A leucine on one of the target's loops marks the middle of this site, where all three CDRs of the starting nanobody (VHH) meet. The target is a leucine-rich repeat domain-containing protein from Ruminococcus sp., possibly just one domain of it. Every effect described here rests on how a structure prediction rates the interface, so structures and outcomes alike are computed, not measured.

Target: MDYLIENGVLIKVIDPEPSVIIPDSVRIIGSVAFLGCENITDVVIPKSVISIEKFAFAGCNKIEKITIPDSVKNIDFYAFAGCKNLCEVKILAKEVKINTYAFVDNTRLKHITIQSSISKG

Starting nanobody: QVQLQESGGGLVQAGGSLRLSCAASGTTISYYHMGWYRQAPGKQREWVAGILTDGFIFYADFVKGRFTISRDNAKNTVFLQMNSLKPEDTAVYYCNRMQNSRFRGATPWGKGTQVTVSS

Predicted structure:
């Protein structure tokens, strides 16, 4: 398994293994980086990541749970779309912009826990 | 070498329809997540629609149900059915693998097919 990383952007994963620990040199999980990765069951997103771009994890059918660390400021269009087995999303980020389509077509996703979405009234 | 050839463009009145085709050679198109893109004069190329290897389909917000992406594996071809066309849909349309624009090993772009929508 190899990562193509340029200027802190994860562009592509090559021959992904079921368990993926994204390197902490990554600041941006690039557009389509894990698009349709059918064999990934576990992914660890490091605290270096500030943005998850369009389609980054779209169609990752074997991921059941994912944790978004408190460093993430932006989850973009279709970032986690069509993750057929995704049932739990923990968003630890205190202030994050989430595109309304970021989690579309996730038939097993019952709720998303967001600890940072509460603003001072 | 992978080559992608777009066809089916033309001049059409607003409200009209066109069906674009993307024939691939040098690869089996069903192995890849495929997308349609467009580029209007003076603008950057933008994503329009995508189809994953498992058949999952996405559209850009501006499509609003007007376009349908499909794939025929026997013909090694991806299609874009475009209905209710508007003048702002005028662009050169391209197909390609859905890849990060920063990837230097990406499949080269074809010549595209011109779609012109008159008001």
């Amino acid at each position: 398994m190899d990562y193509l990383i340029e200027n802190g952007v994860l562009i592509k994963v090559i021959d992904p293994e079921p368990s993926v620990i994204i390197p902490d040199s990554v600041r941006i999980i690039g557009s389509v980086a894990f698009l349709g990765c059918e064999n990934i069951t576990d992914v660890v997103i490091p605290k270096s990541v500030i943005s998850i771009e369009k389609f980054a994890f779209a169609g990752c059918n074997k991921i059941e749970k994912i944790t978004i660390p408190d460093s993430v400021k932006n989850i973009d269009f279709y970032a986690f779309a069509g993750c057929k087995n995704l049932c739990e999303v923990k968003i630890l980020a205190k202030e994050v912009k989430i595109n309304t389509y970021a989690f579309v077509d996730n038939t097993r996703l019952k709720h998303i826990t967001i600890q940072s979405s509460i603003s001072k009234g | 070498q992978v080559q992608l050839q777009e066809s089916g463009g033309g001049l059409v009145q607003a409200g009209g329809s066109l069906r674009l085709s993307c024939a691939a050679s040098g690869t089996t198109i069903s192995y890849y997540h495929m997308g349609w893109y467009r580029q209007a004069p003076g603008k950057q190329r933008e994503w329009v629609a995508g189809i994953l290897t498992d058949g999952f389909i996405f559209y850009a917000d501006f499509v609003k149900g007007r376009f349908t992406i499909s794939r025929d594996n026997a013909k090694n071809t991806v299609f874009l059915q475009m209905n209710s066309l508007k003048p702002e849909d005028t662009a050169v349309y391209y197909c390609n693998r859905m890849q990060n624009s920063r990837f230097r090993g990406a499949t080269p772009w074809g010549k595209g097919t011109q779609v012109t929508v008159s008001s």

Numbering is sequential along each chain and follows no antibody scheme. The central leucine is target L35, touched by binder H33, L52 and M98. Nearby, target F55 lies against binder W47, F58 and M98. CDR3 covers the flank around target I11, while CDR2 reaches toward target G82 and D105.

## Candidate 1: T107P

Binder T107, in CDR3, has no lasting contact with the target. With proline here, the candidate ranks lower than the starting design, which remains the current lead. P107 makes no steady contact either, but the nanobody docks differently, perhaps because proline restricts the loop's backbone.

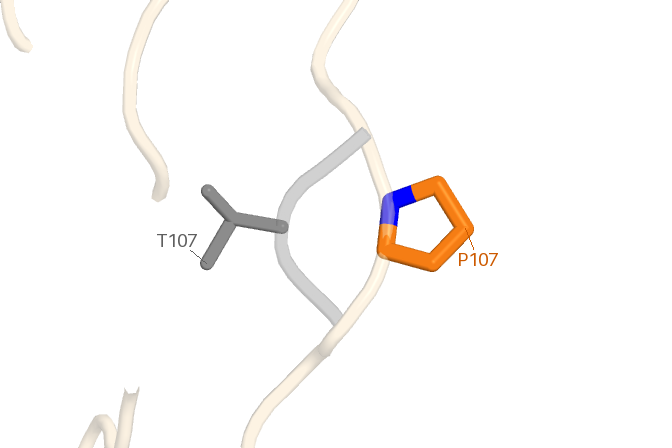
T107P, with the old binder laid onto the new pose and no target residue near enough to draw; close-ups show the old side chain in gray, the new in orange and target residues in blue. In every panel, a dashed line is a polar contact in that particular model; the text follows the consensus of the predictions, so the two can differ.

## Candidate 2: R104K

Binder R104, also in CDR3, only grazes target E6. Predicted affinity is higher with lysine, and this candidate becomes the current lead. K104 keeps the positive charge and the same faint contact, so the contacts do not explain the gain.

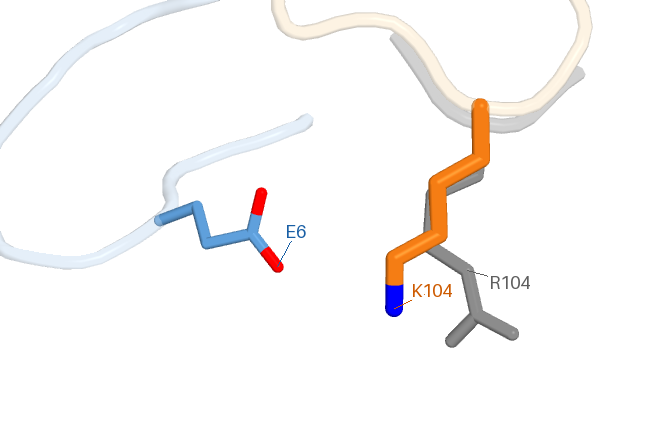
R104K beside target E6.

## Candidate 3: Y59Q and N100I

In CDR2, the backbone of binder Y59 hydrogen-bonds to target Y78. In CDR3, N100 rests on target I11 and hydrogen-bonds to the backbone of S31. The double mutant ranks far lower than the current lead and cannot be placed reliably on the target. Isoleucine's side chain cannot form hydrogen bonds, a plausible cause, but Y59Q may contribute too.

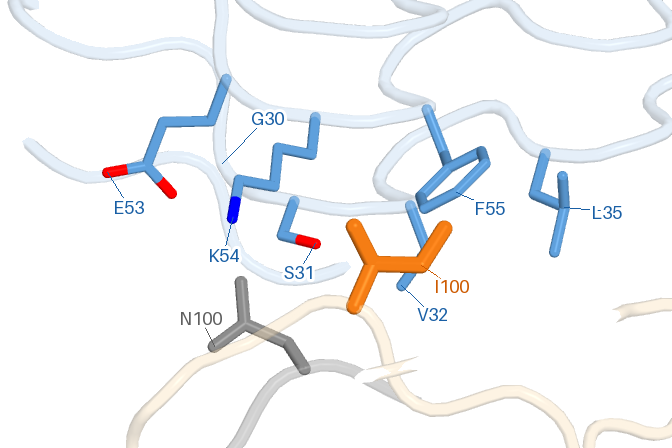
N100I, with the variant laid onto the earlier design's pose, near target S31, V32 and E53.

## Candidate 4: Q99N

Binder Q99 in CDR3 just brushes target V32, and asparagine shortens it by one methylene. Predicted affinity is far lower. No dependable pose emerges, and so light a contact hardly explains the loss. Glutamine may instead help shape the loop between M98 and N100.

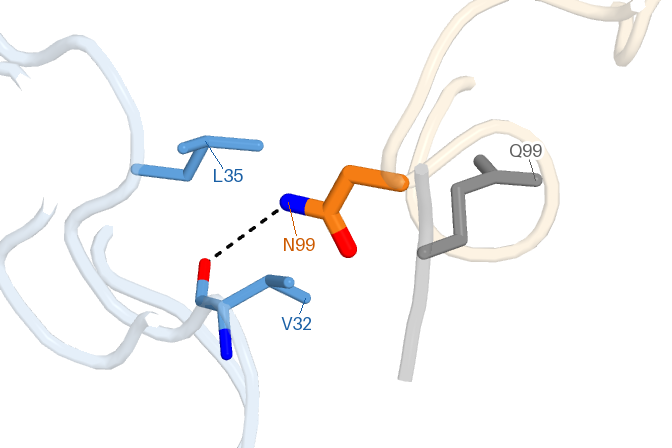
Q99N near target V32 and L35.

## Candidate 5: F58L

Binder F58 in CDR2 lies against target F55, A58 and A81. With leucine the candidate ranks about the same, and the current lead stays. L58 touches only F55, which suggests that a smaller hydrophobic side chain suffices here.

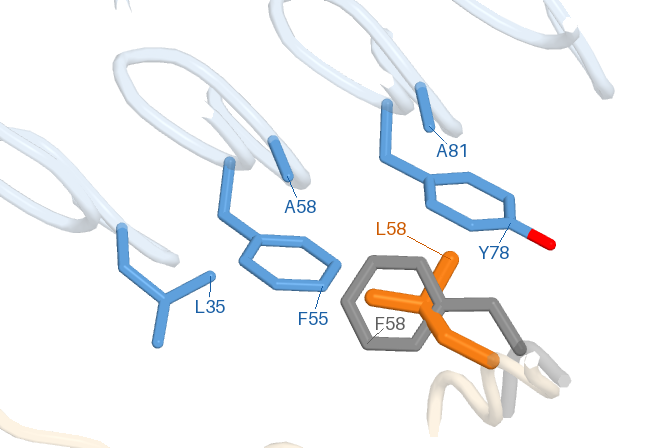
F58L among target F55, A58, Y78 and A81.

## Candidate 6: H33V and D54Y

Binder H33 in CDR1 presses on target L35 and hydrogen-bonds to its backbone. In CDR2, D54 hydrogen-bonds to target N61 but sits near the like-charged E38. Together, the mutations rank far lower.

V33 still touches L35, without the hydrogen bond. Y54 leans on target N61 and K84 and bonds to the backbone of G82. Binder T53 also gains a hydrogen bond to target E38, and binder F58 reaches target Y78. The new contacts apparently cannot replace the original polar ones, though neither mutation can be blamed separately.

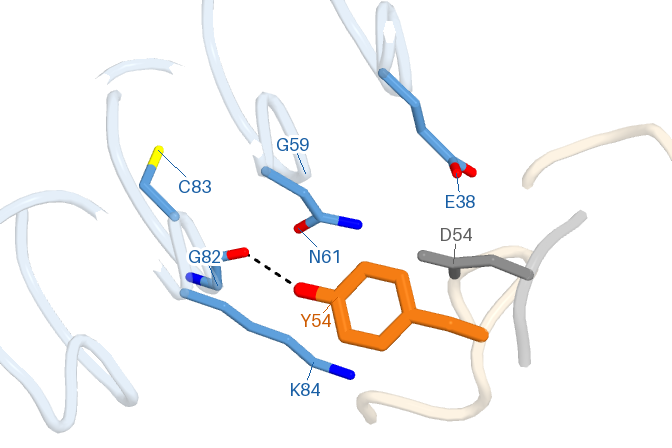
D54Y with target E38, N61, G82 and K84.

## Candidate 7: F56Y

Binder F56 in CDR2 rests on target G82 and D105, and tyrosine adds a hydroxyl to its ring. This candidate ranks higher and becomes the current lead, carrying R104K with it.

Y56 keeps those contacts, adds target A81, and hydrogen-bonds to D105 and the backbone of G82. Binder H33 also picks up target G36. The likely benefit is that the hydroxyl finds polar partners while the ring stays packed.

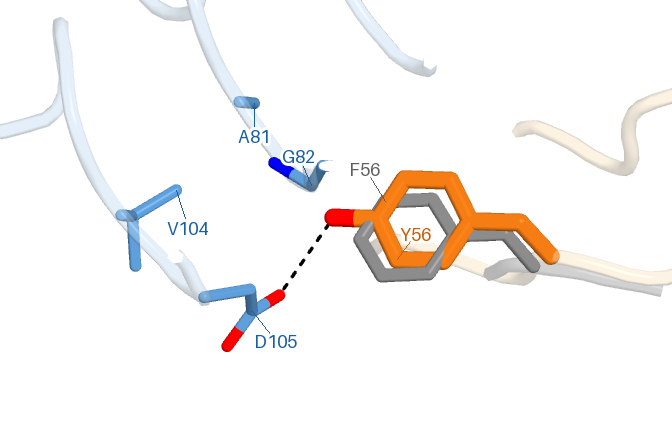
F56Y with target A81, G82, V104 and D105.

## Candidate 8: Y56R and M98V

Binder Y56 is packed and hydrogen-bonded at target G82 and D105, while M98 in CDR3 spans target L35 and F55. Replacing both gives a far lower predicted affinity.

R56 bonds to target N61 and the backbones of G59 and G82, but leaves A81 and D105. V98 reaches only L35. Binder H33 loses target G36, and binder D54 loses its packing against target E38 and its bond to N61. The rearranged polar network, the lost reach to F55, or both could be responsible.

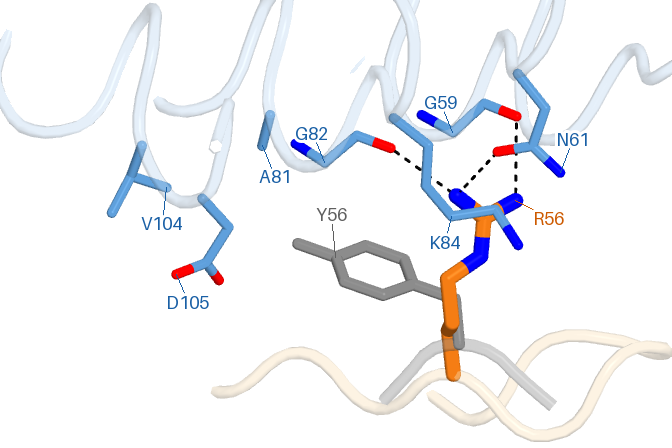
Y56R among target G59, N61, G82 and D105.

## Candidate 9: N100Y

Here binder N100, which touches target I11 and bonds to the S31 backbone, changes alone. The candidate ranks far lower. Y100 still meets I11, but the hydrogen bond is gone and binder R102 comes away from target V9. A short amide probably suits this backbone partner in a way a bulky ring cannot.

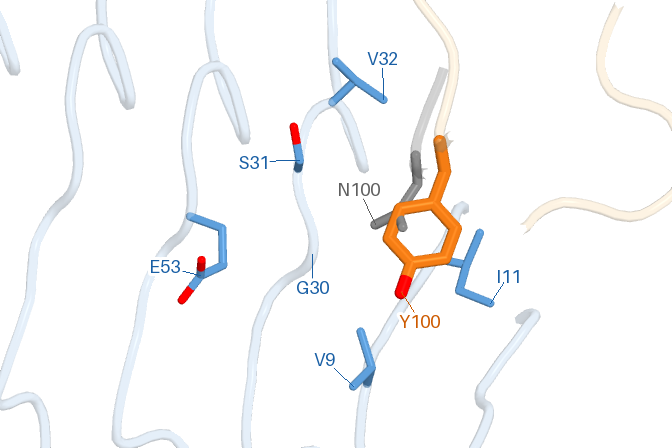
N100Y near target V9, I11 and S31.

## Candidate 10: Y56W

Tryptophan replaces binder Y56, which covers target A81, G82 and D105 and hydrogen-bonds to G82 and D105. Predicted affinity is lower. W56 spreads over target A58, G59, A81 and G82 without those bonds, and binder H33 loses target G36. Extra aromatic surface seems a poor substitute for a well-placed hydroxyl.

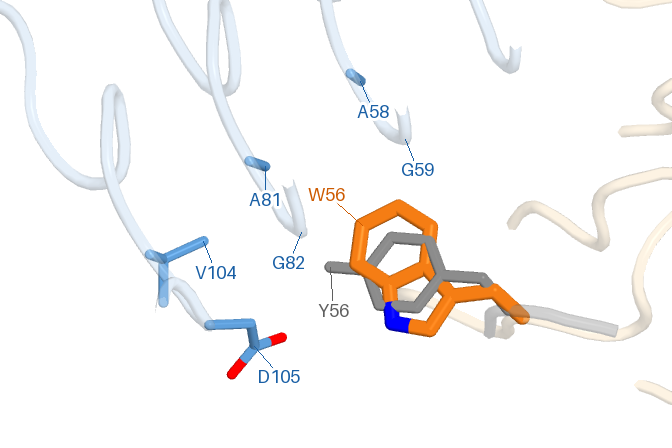
Y56W with target A58, G59, A81, G82 and D105.

## Candidate 11: N100G and F103Y

Both mutations fall in CDR3, where N100 contacts target I11 and the S31 backbone, and F103 sits on target L4, I11 and K12. The pair ranks far lower than the current lead. Y103 keeps the same neighbours, whereas G100 merely skims target S31 and V32. Losing asparagine is the likelier cause, in line with N100Y, though a cost from F103Y is not excluded.

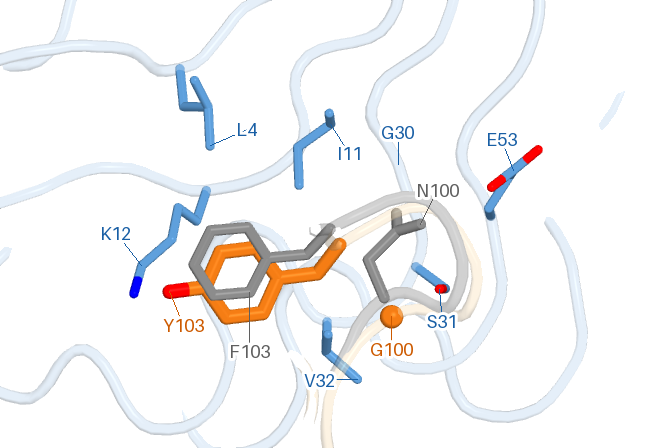
F103Y and N100G with target L4, I11, K12, S31 and V32.

## Candidate 12: Y31K and F58L

Binder Y31 in CDR1 has no stable target contact, and in the current lead F58 touches only target F55. Predicted affinity is higher, so both mutations join R104K and F56Y in the current lead.

K31 has no steady contact either, while L58 now fits against target F55, Y78 and A81. That broader packing may help. However, F58L alone made no clear difference before Y56 was present, and Y31K is untested alone, so neither earns sole credit.

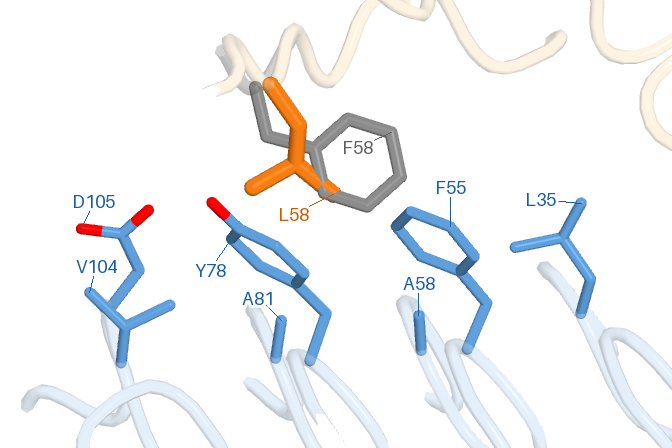
F58L with target F55, Y78 and A81.

## Candidate 13: Y56F

This reversal removes the hydroxyl from binder Y56, which hydrogen-bonds to target G82 and D105. The candidate ranks lower. F56 touches only G82, and binder L58 loses target A81, although the backbone of binder D61 gains a bond to target Y78. The result mirrors F56Y and supports the inference that the hydroxyl matters.

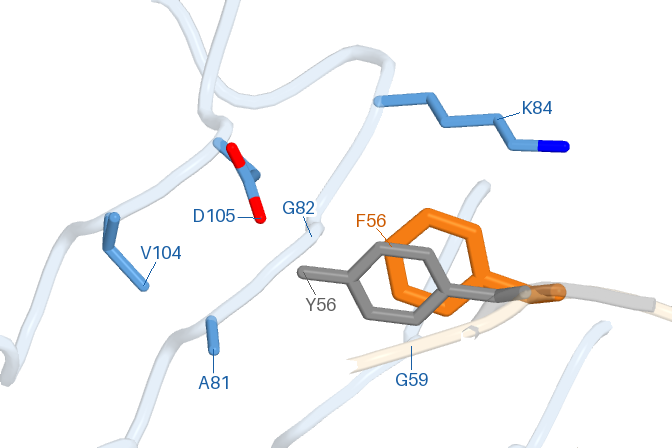
Y56F near target A81, G82 and D105.

## Candidate 14: I29V

Binder I29 in CDR1 makes no persistent contact with the target. Trimming it to valine leaves predicted affinity essentially unchanged, and the mutation is not kept. V29 also lacks a steady partner, so the missing carbon probably matters little to the interface.

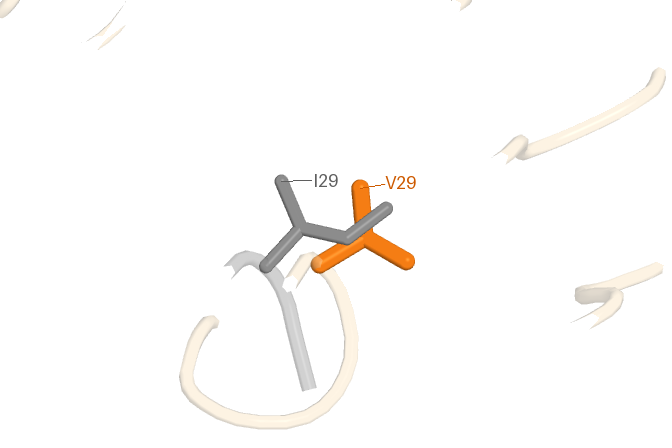
I29V, with no target residue close enough to draw.

## Candidate 15: Y56H

Histidine puts a smaller, polar ring where binder Y56 meets target A81, G82 and D105. It ranks far lower. H56 touches only G82, and the backbone of binder D61 again bonds to target Y78. Histidine is probably too short to reproduce tyrosine's hydrogen bonds, and it offers less hydrophobic surface than phenylalanine or tryptophan.

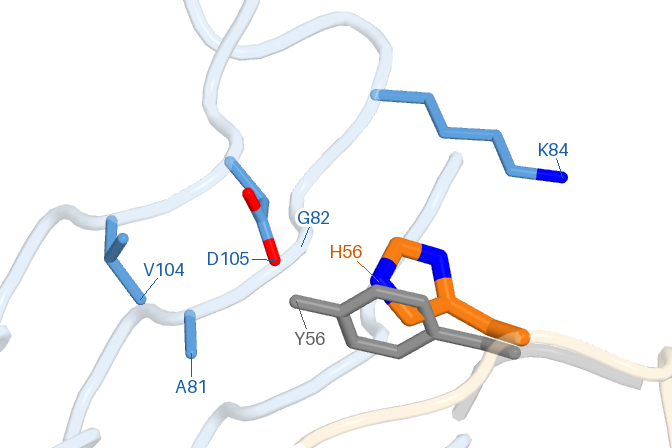
Y56H with target A81, G82, K84 and D105.

## Candidate 16: L52N

Binder L52 in CDR2 makes a leucine-to-leucine contact with target L35. With asparagine, similar in size but polar, predicted affinity is far lower.

N52 touches L35 and bonds to its backbone, but the pose shifts. Binder H33 loses its own bond to that backbone and meets target V32, while binder Y56 gains target G36 and G59. Binder D54 moves away from target E38 and loses its bond to N61. The new hydrogen bond may compete with that of H33 and so unsettle the surrounding contacts.

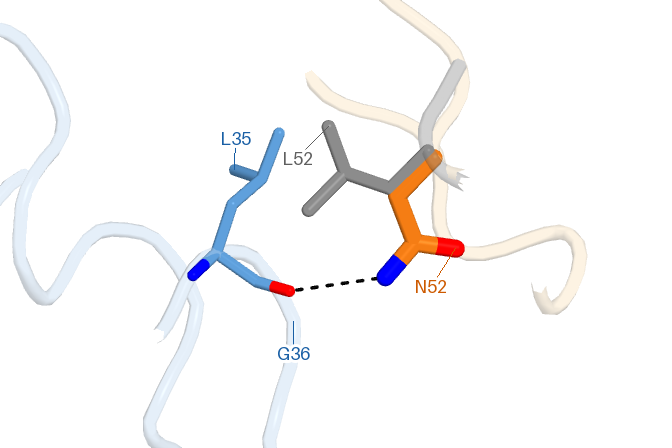
L52N, with the old binder laid onto the new pose, beside target L35 and G36.

## The resulting design

The best design overall is candidate 12, which carries Y31K, F56Y, F58L and R104K. It ranks far higher than the starting nanobody, and its interface is predicted with confidence.

Final nanobody: QVQLQESGGGLVQAGGSLRLSCAASGTTISKYHMGWYRQAPGKQREWVAGILTDGYILYADFVKGRFTISRDNAKNTVFLQMNSLKPEDTAVYYCNRMQNSRFKGATPWGKGTQVTVSS

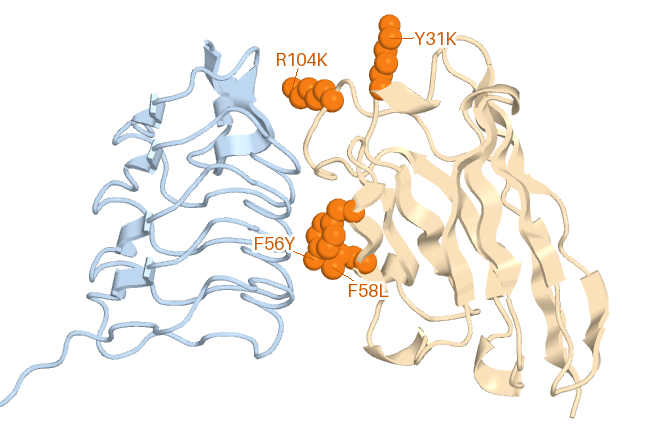
The whole final complex, with the target in pale blue, the binder in pale orange and side chains that differ from the start as orange spheres.

## What this target wants from a binder

The predictions favor a hydrophobic centre over target L35 and F55, supplied by binder W47, L52, M98 and either leucine or phenylalanine at 58. On the CDR3 flank, the best design keeps F103 against target L4, I11 and K12, and R102 in a salt bridge with target E53.

Around the centre, they favor polar side chains of the right reach. The clearest cases are binder Y56, bonded to target G82 and D105, and binder N100, bonded to the target's S31 backbone. Binder H33 and D54 also look worth keeping, though they are tested only together. Lysine is preferred to arginine at binder 104, for reasons the contacts do not show.

The predictions argue against replacing Y56 or N100, putting a polar amide at 52, shortening Q99, or placing proline at 107. The last two show that a CDR3 residue with little or no target contact can still matter to predicted affinity.